The binder covers a largely hydrophobic patch formed by neighbouring helices of a STAS domain-containing protein from Betaproteobacteria. Leucines, valines and methionines make up much of this surface, along with a glutamine and several basic side chains.

The target sequence: MTGAIVVDGGAQAFAPQGELTIYTVTEIRDRLLEAMAMTDKIEIDLTGVTDIDTAGLQLMLLAKRKPGKEVRFTHHSAAVLRLVDMANVGLMLGDPLVISGGGTTPTGGN

The starting design, a 67-residue minibinder: SPERREFVIALFEILGRFHGEQAIKALLPLFDPEEREVVEEFLEAMKGKSAKEALVEKKDVIKERLN

Co-folded model of the target and the binder:
Amino acid sequence: MTGAIVVDGGAQAFAPQGELTIYTVTEIRDRLLEAMAMTDKIEIDLTGVTDIDTAGLQLMLLAKRKPGKEVRFTHHSAAVLRLVDMANVGLMLGDPLVISGGGTTPTGGN
Amino acid sequence: SPERREFVIALFEILGRFHGEQAIKALLPLFDPEEREVVEEFLEAMKGKSAKEALVEKKDVIKERLN
């Protein structure tokens, strides 16, 4: 089931379910583009995201940076947080990620 | 703008680390037209070389086109 677009509090919101991966990213892309055509404020609830790969991460980064849009991701799962941290892109997303990891400077891993 | 350039460079670094070329192609409609042209040229530059090598070659082009 591909999450439905829901208007809540004046913003479009949807909640992808299951994978946010190369296998689902085009579906989620199309739903995101639909939401962006309807409003400038979009909320994406990540509660149901159990698996993510670099395709999902690139979608999140592109959505967050779409000009004229205010995109918020909420309820980051452990899988999402781990990938964001490993790719060192937390600042680019601009969401509060310090809830579980703290504010330490990442040490360069190889 | 500087933010725009750094964003595109970060995406290319992710590509080089995680082999996300297919993902970037699928996500082209989310790029702005100016960004899309730069991304497409980067994807062509990756043919026959690594993403890191392509980024080194295209770094100045990225900076010029995404002022």

All structures here are computed, and the effect of each swap is inferred from those predictions rather than measured. Each variant is compared with its parent, the best design so far. Numbered positions belong to the binder, while names such as L62 denote target residues.

The first variant swaps A to L at position 23 and P to L at position 29, second-helix sites that touch the target's A55 and R29, respectively. It is predicted to bind worse. No reliable bound arrangement emerges, so crowding near A55 is only a guess.

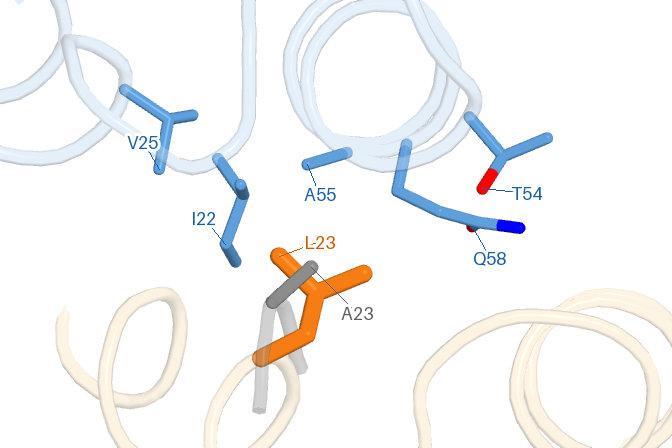
A to L at position 23, with the old side chain gray, the new one orange, and target residues including I22 and A55 blue. These views use one predicted model apiece and draw its polar contacts as dashes; the text counts only contacts that most of the models share.

Next come R to L at position 17, where arginine hydrogen-bonds to the M86 backbone, and L to Y at position 30, where leucine meets R29, L33 and L62. Predicted binding is reduced, and the binder's placement is uncertain. Leucine cannot reproduce that hydrogen bond, and tyrosine may fit poorly.

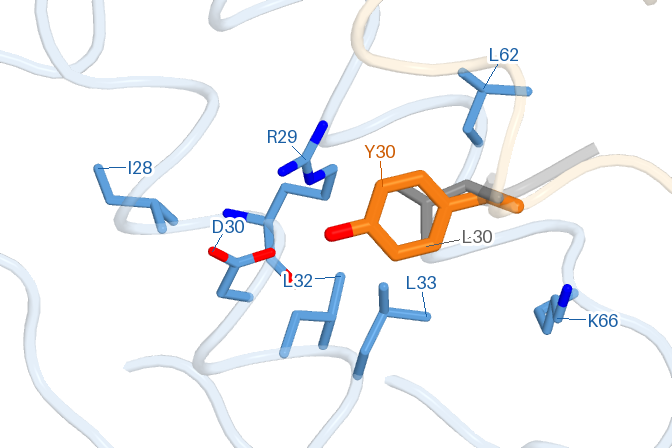
L to Y at position 30, overlaid on the parent's pose near R29, L33 and L62.

Early in the second helix, G to H at position 20 replaces a residue grazing T54 and Q58, and Q to W at position 22 replaces one resting on I22. The pair is expected to hurt. The model settles on no clear complex, perhaps because the rings lack room.

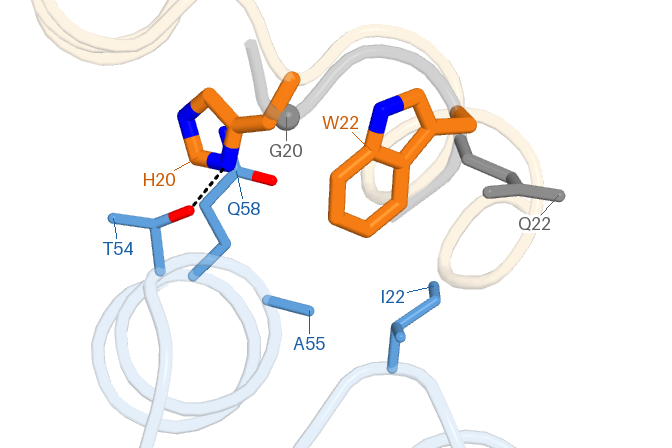
G to H at position 20 and Q to W at position 22, near I22, T54 and Q58.

F to D at position 7 removes a first-helix ring lying against L61, L62, R65 and M92, while A to K at position 23 alters the contact with A55. These swaps are predicted to impair binding. The geometry is unresolved, but burying charges at nonpolar sites is probably costly.

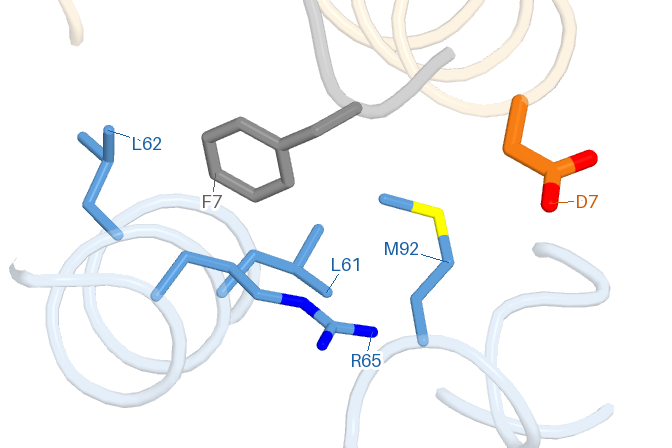
F to D at position 7, overlaid on the parent's pose near L61, L62, R65 and M92.

L to Q at position 15 changes a residue that brushes Q58, and F to M at position 31 changes a loop residue touching L62. Predicted binding is essentially unchanged, and the starting design stays the parent. Methionine still reaches L62, suggesting that this contact needs no ring.

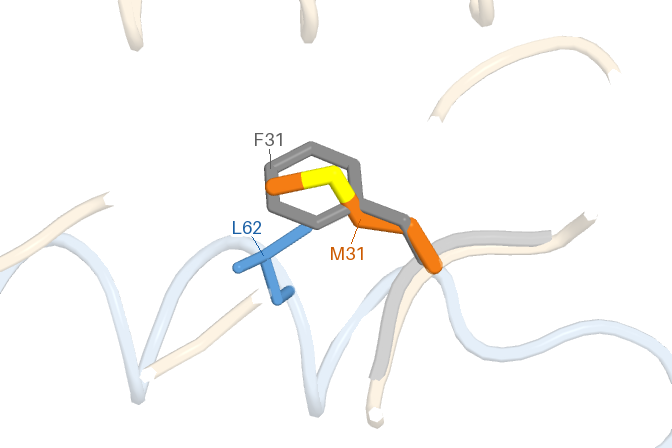
F to M at position 31, beside the target's L62.

Another variant combines A to L at position 26, which has a backbone hydrogen bond with R29, and D to E at position 32, which scarcely reaches P67. It is expected to enhance affinity and becomes the parent. Leucine keeps the bond and covers I22, V25 and T26, while glutamate meets P67 and forms a salt bridge with K66. Either gain could outweigh the losses elsewhere, including position 17's hydrogen bond.

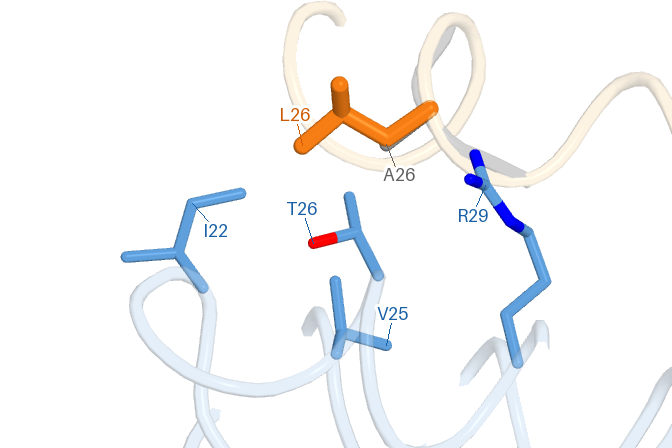
A to L at position 26, with I22, V25, T26 and R29.

F to Q at position 7 and F to P at position 31 replace two rings that share L62. Predicted binding falls sharply, leaving no trustworthy pose. Lost hydrophobic cover is a plausible cause, as is proline's constraint on the loop.

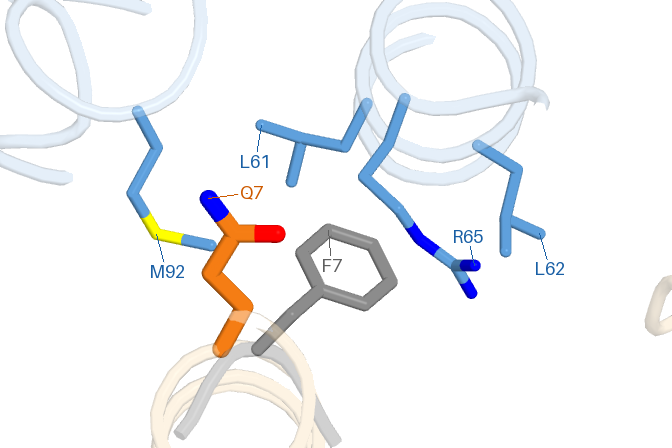
F to Q at position 7, overlaid on the parent's pose near L61, L62 and M92.

In the first helix, R to Q at position 4 alters a residue with no steady target contact, and L to V at position 15 alters one that skims Q58. The variant is predicted to bind far better, and both swaps are carried forward. Their own contacts are unchanged and do not explain this. Position 17 regains its bond to M86, however, and positions 20 and 24 gain backbone hydrogen bonds with Q58, so the helices may seat better.

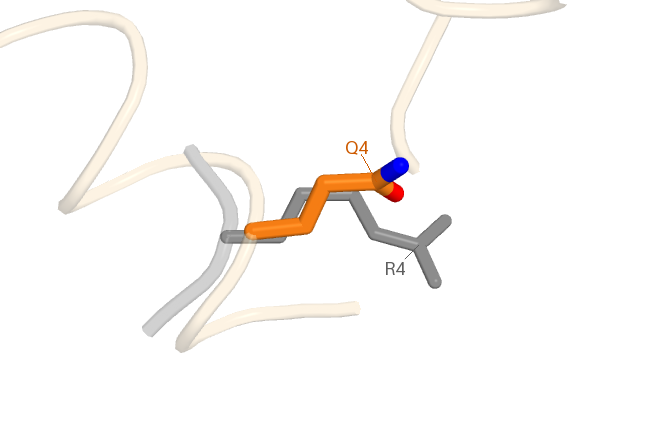
R to Q at position 4, with no target residue close enough to draw.

Q to R at position 22 changes a contact with I22, and L to M at position 30 changes those with R29, L32, L33 and L62. Predicted affinity stays about level, so the parent stands. Arginine nearly leaves I22, and methionine trades L32 for L59 and A63, apparently an acceptable exchange.

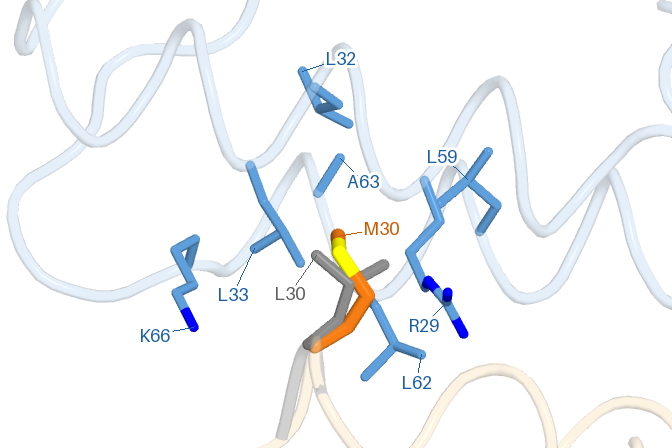
L to M at position 30, among R29, L33, L59 and L62.

The same L to M at position 30 now accompanies H to G at position 19, a loop site without a stable target partner. This combination is expected to reduce affinity. Methionine sits as before, but positions 17 and 24 lose their hydrogen bonds. Glycine, which only grazes T54 and Q58, may loosen the turn between the helices.

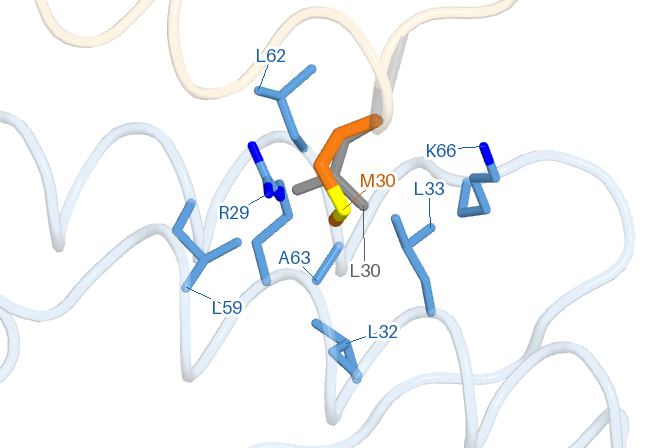
L to M at position 30, with L32, L33, A63 and K66.

F to L at position 18 replaces a ring on T54 and A87, and E to P at position 35 replaces the third helix's salt-bridge partner for R65. Predicted binding is greatly reduced. Leucine keeps only T54 and proline makes no lasting contact, so lost packing and lost charge pairing may both matter.

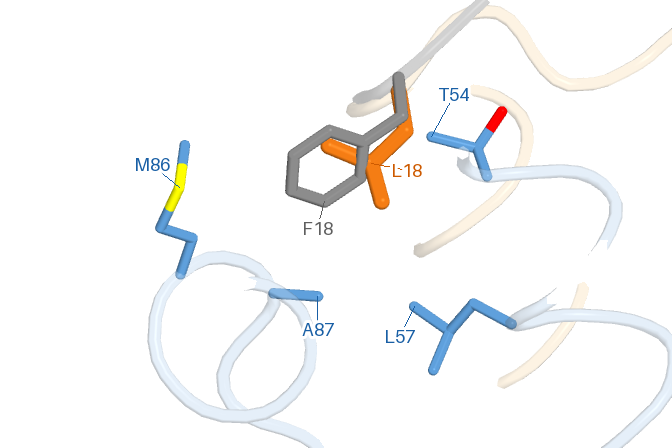
F to L at position 18, near T54, M86 and A87.

R to G at position 17 and P to V at position 29 change the residues meeting M86 and R29, respectively. They are expected to hurt badly. Valine still touches R29, but the M86 bond disappears, as do nearby contacts with V89 and A87. Glycine may also destabilize the first helix.

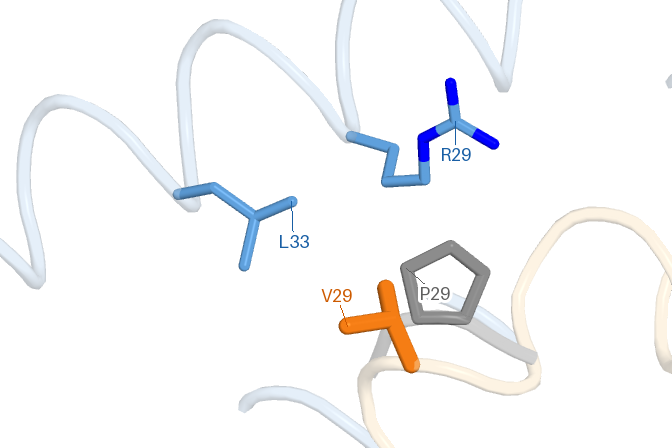
P to V at position 29, beside the target's R29 and L33.

L to F at position 11, which touches Q58 and L62, is paired with G to A at position 20, which bonds to Q58. The variant is predicted to bind worse. Both keep their partners and the ring adds L61, yet position 24 loses its Q58 bond and position 26 loses I22. Extra bulk may displace the second helix.

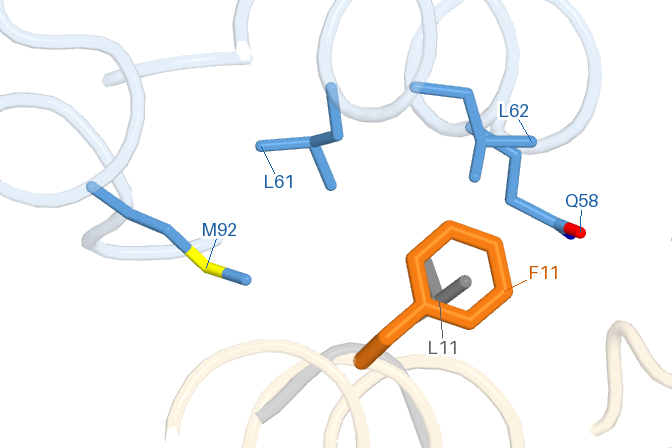
L to F at position 11, with Q58, L61, L62 and M92.

F to V at position 7 changes the ring on L61, L62, R65 and M92, and F to Y at position 18 changes the one on T54 and A87. A large drop in affinity is predicted. Valine retains only R65, tyrosine exchanges A87 for M86, and positions 17 and 20 lose hydrogen bonds. Both ends of the first helix probably fit less well.

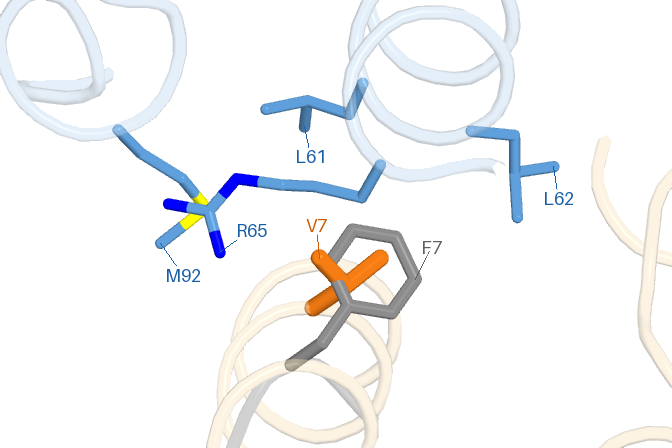
F to V at position 7, facing L61, L62, R65 and M92.

A to W at position 10, beside M92, comes with L to S at position 26, over I22, V25 and T26. Together they are predicted to impair binding severely. Tryptophan adds L61 and V89, but neighbouring binder residues lose contacts, possibly through crowding. Serine keeps only the backbone bond with R29.

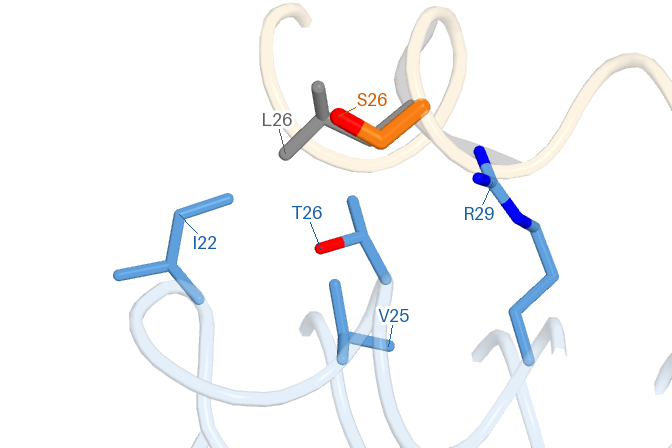
L to S at position 26, near I22, V25, T26 and R29.

L to F at position 11, against Q58 and L62, returns with A to P at position 23, against A55. Predicted binding is reduced. The ring again adds L61 and proline adds I22, but positions 24 and 26 suffer the same losses as before. The repetition hints that the ring is too bulky, although it is never tested alone.

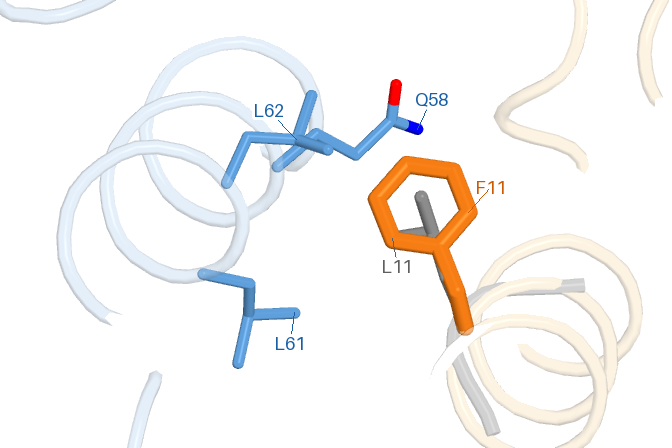
L to F at position 11, beside Q58, L61 and L62.

L to A at position 26 shortens the side chain on I22, V25 and T26, while L to F at position 30 enlarges the one on R29, L32, L33 and L62. This variant is predicted to bind far worse. Phenylalanine adds M36 and L59, but alanine holds only the backbone bond. As with serine, uncovering the patch around V25 is a likely cost.

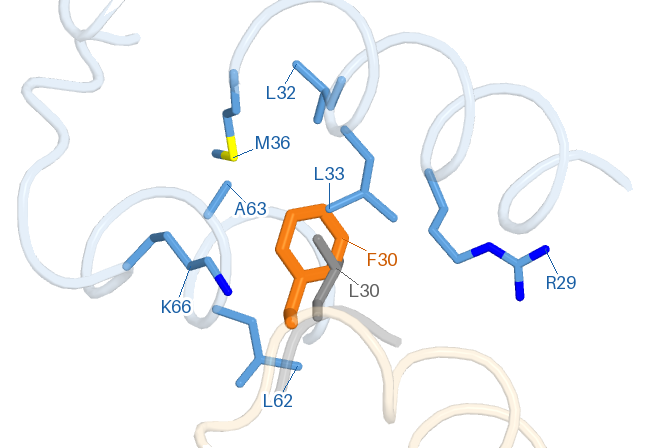
L to F at position 30, among R29, L33, M36 and L62.

F to Q at position 18 alters the contact with T54 and A87, and L to M at position 27 alters a residue nestled among V25, R29, Q58, L59 and L62. The swaps are expected to reduce affinity greatly. Glutamine makes only a backbone hydrogen bond with T54, methionine loses R29 and Q58, and positions 17 and 20 lose their bonds. One new polar contact seems a poor substitute for close packing.

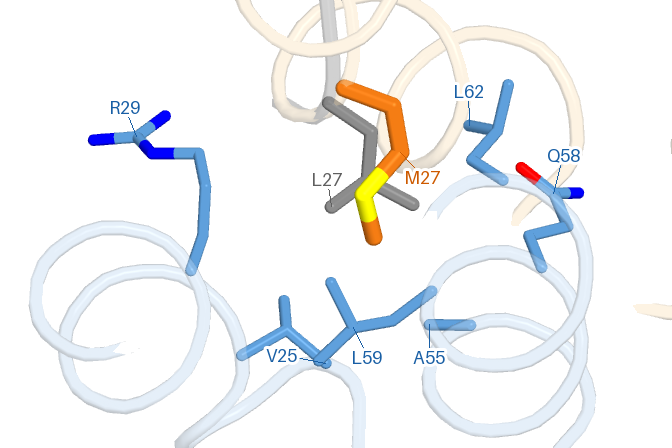
L to M at position 27, surrounded by V25, Q58, L59 and L62.

The best design, predicted to bind far better than the start, carries R to Q at position 4, L to V at position 15, A to L at position 26 and D to E at position 32: SPEQREFVIALFEIVGRFHGEQAIKLLLPLFEPEEREVVEEFLEAMKGKSAKEALVEKKDVIKERLN

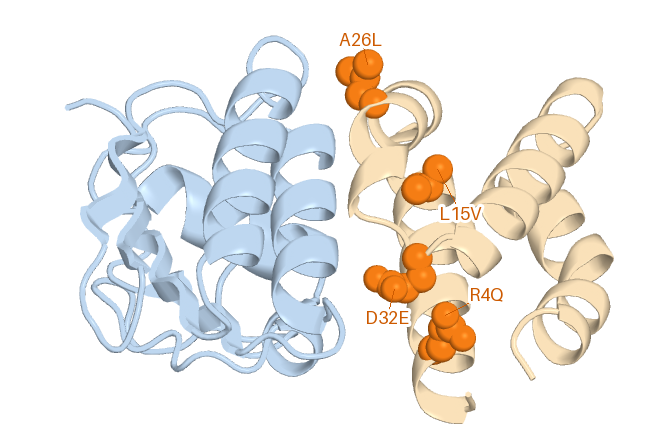
The final complex, with the target pale blue, the binder pale orange and the changed side chains as orange spheres.

Because the swaps come in pairs, preferences at single sites remain inferences. The predictions favor a hydrophobic face on two helices: phenylalanine at position 7 against L61, L62 and M92, phenylalanine at position 18 against T54 and A87, and leucines at positions 11, 26, 27 and 30. Methionine appears tolerable at positions 30 and 31. Around this core they favor arginine at position 17 for the M86 backbone, backbone bonds from positions 20 and 24 to Q58, and glutamates at positions 32 and 35 for K66 and R65. Glutamine at position 4 with valine at position 15 seems to help indirectly. They disfavor shrinking the hydrophobic anchors or making them polar, adding bulk at positions 10, 11, 20 and 23, and introducing glycine near the end of the first helix.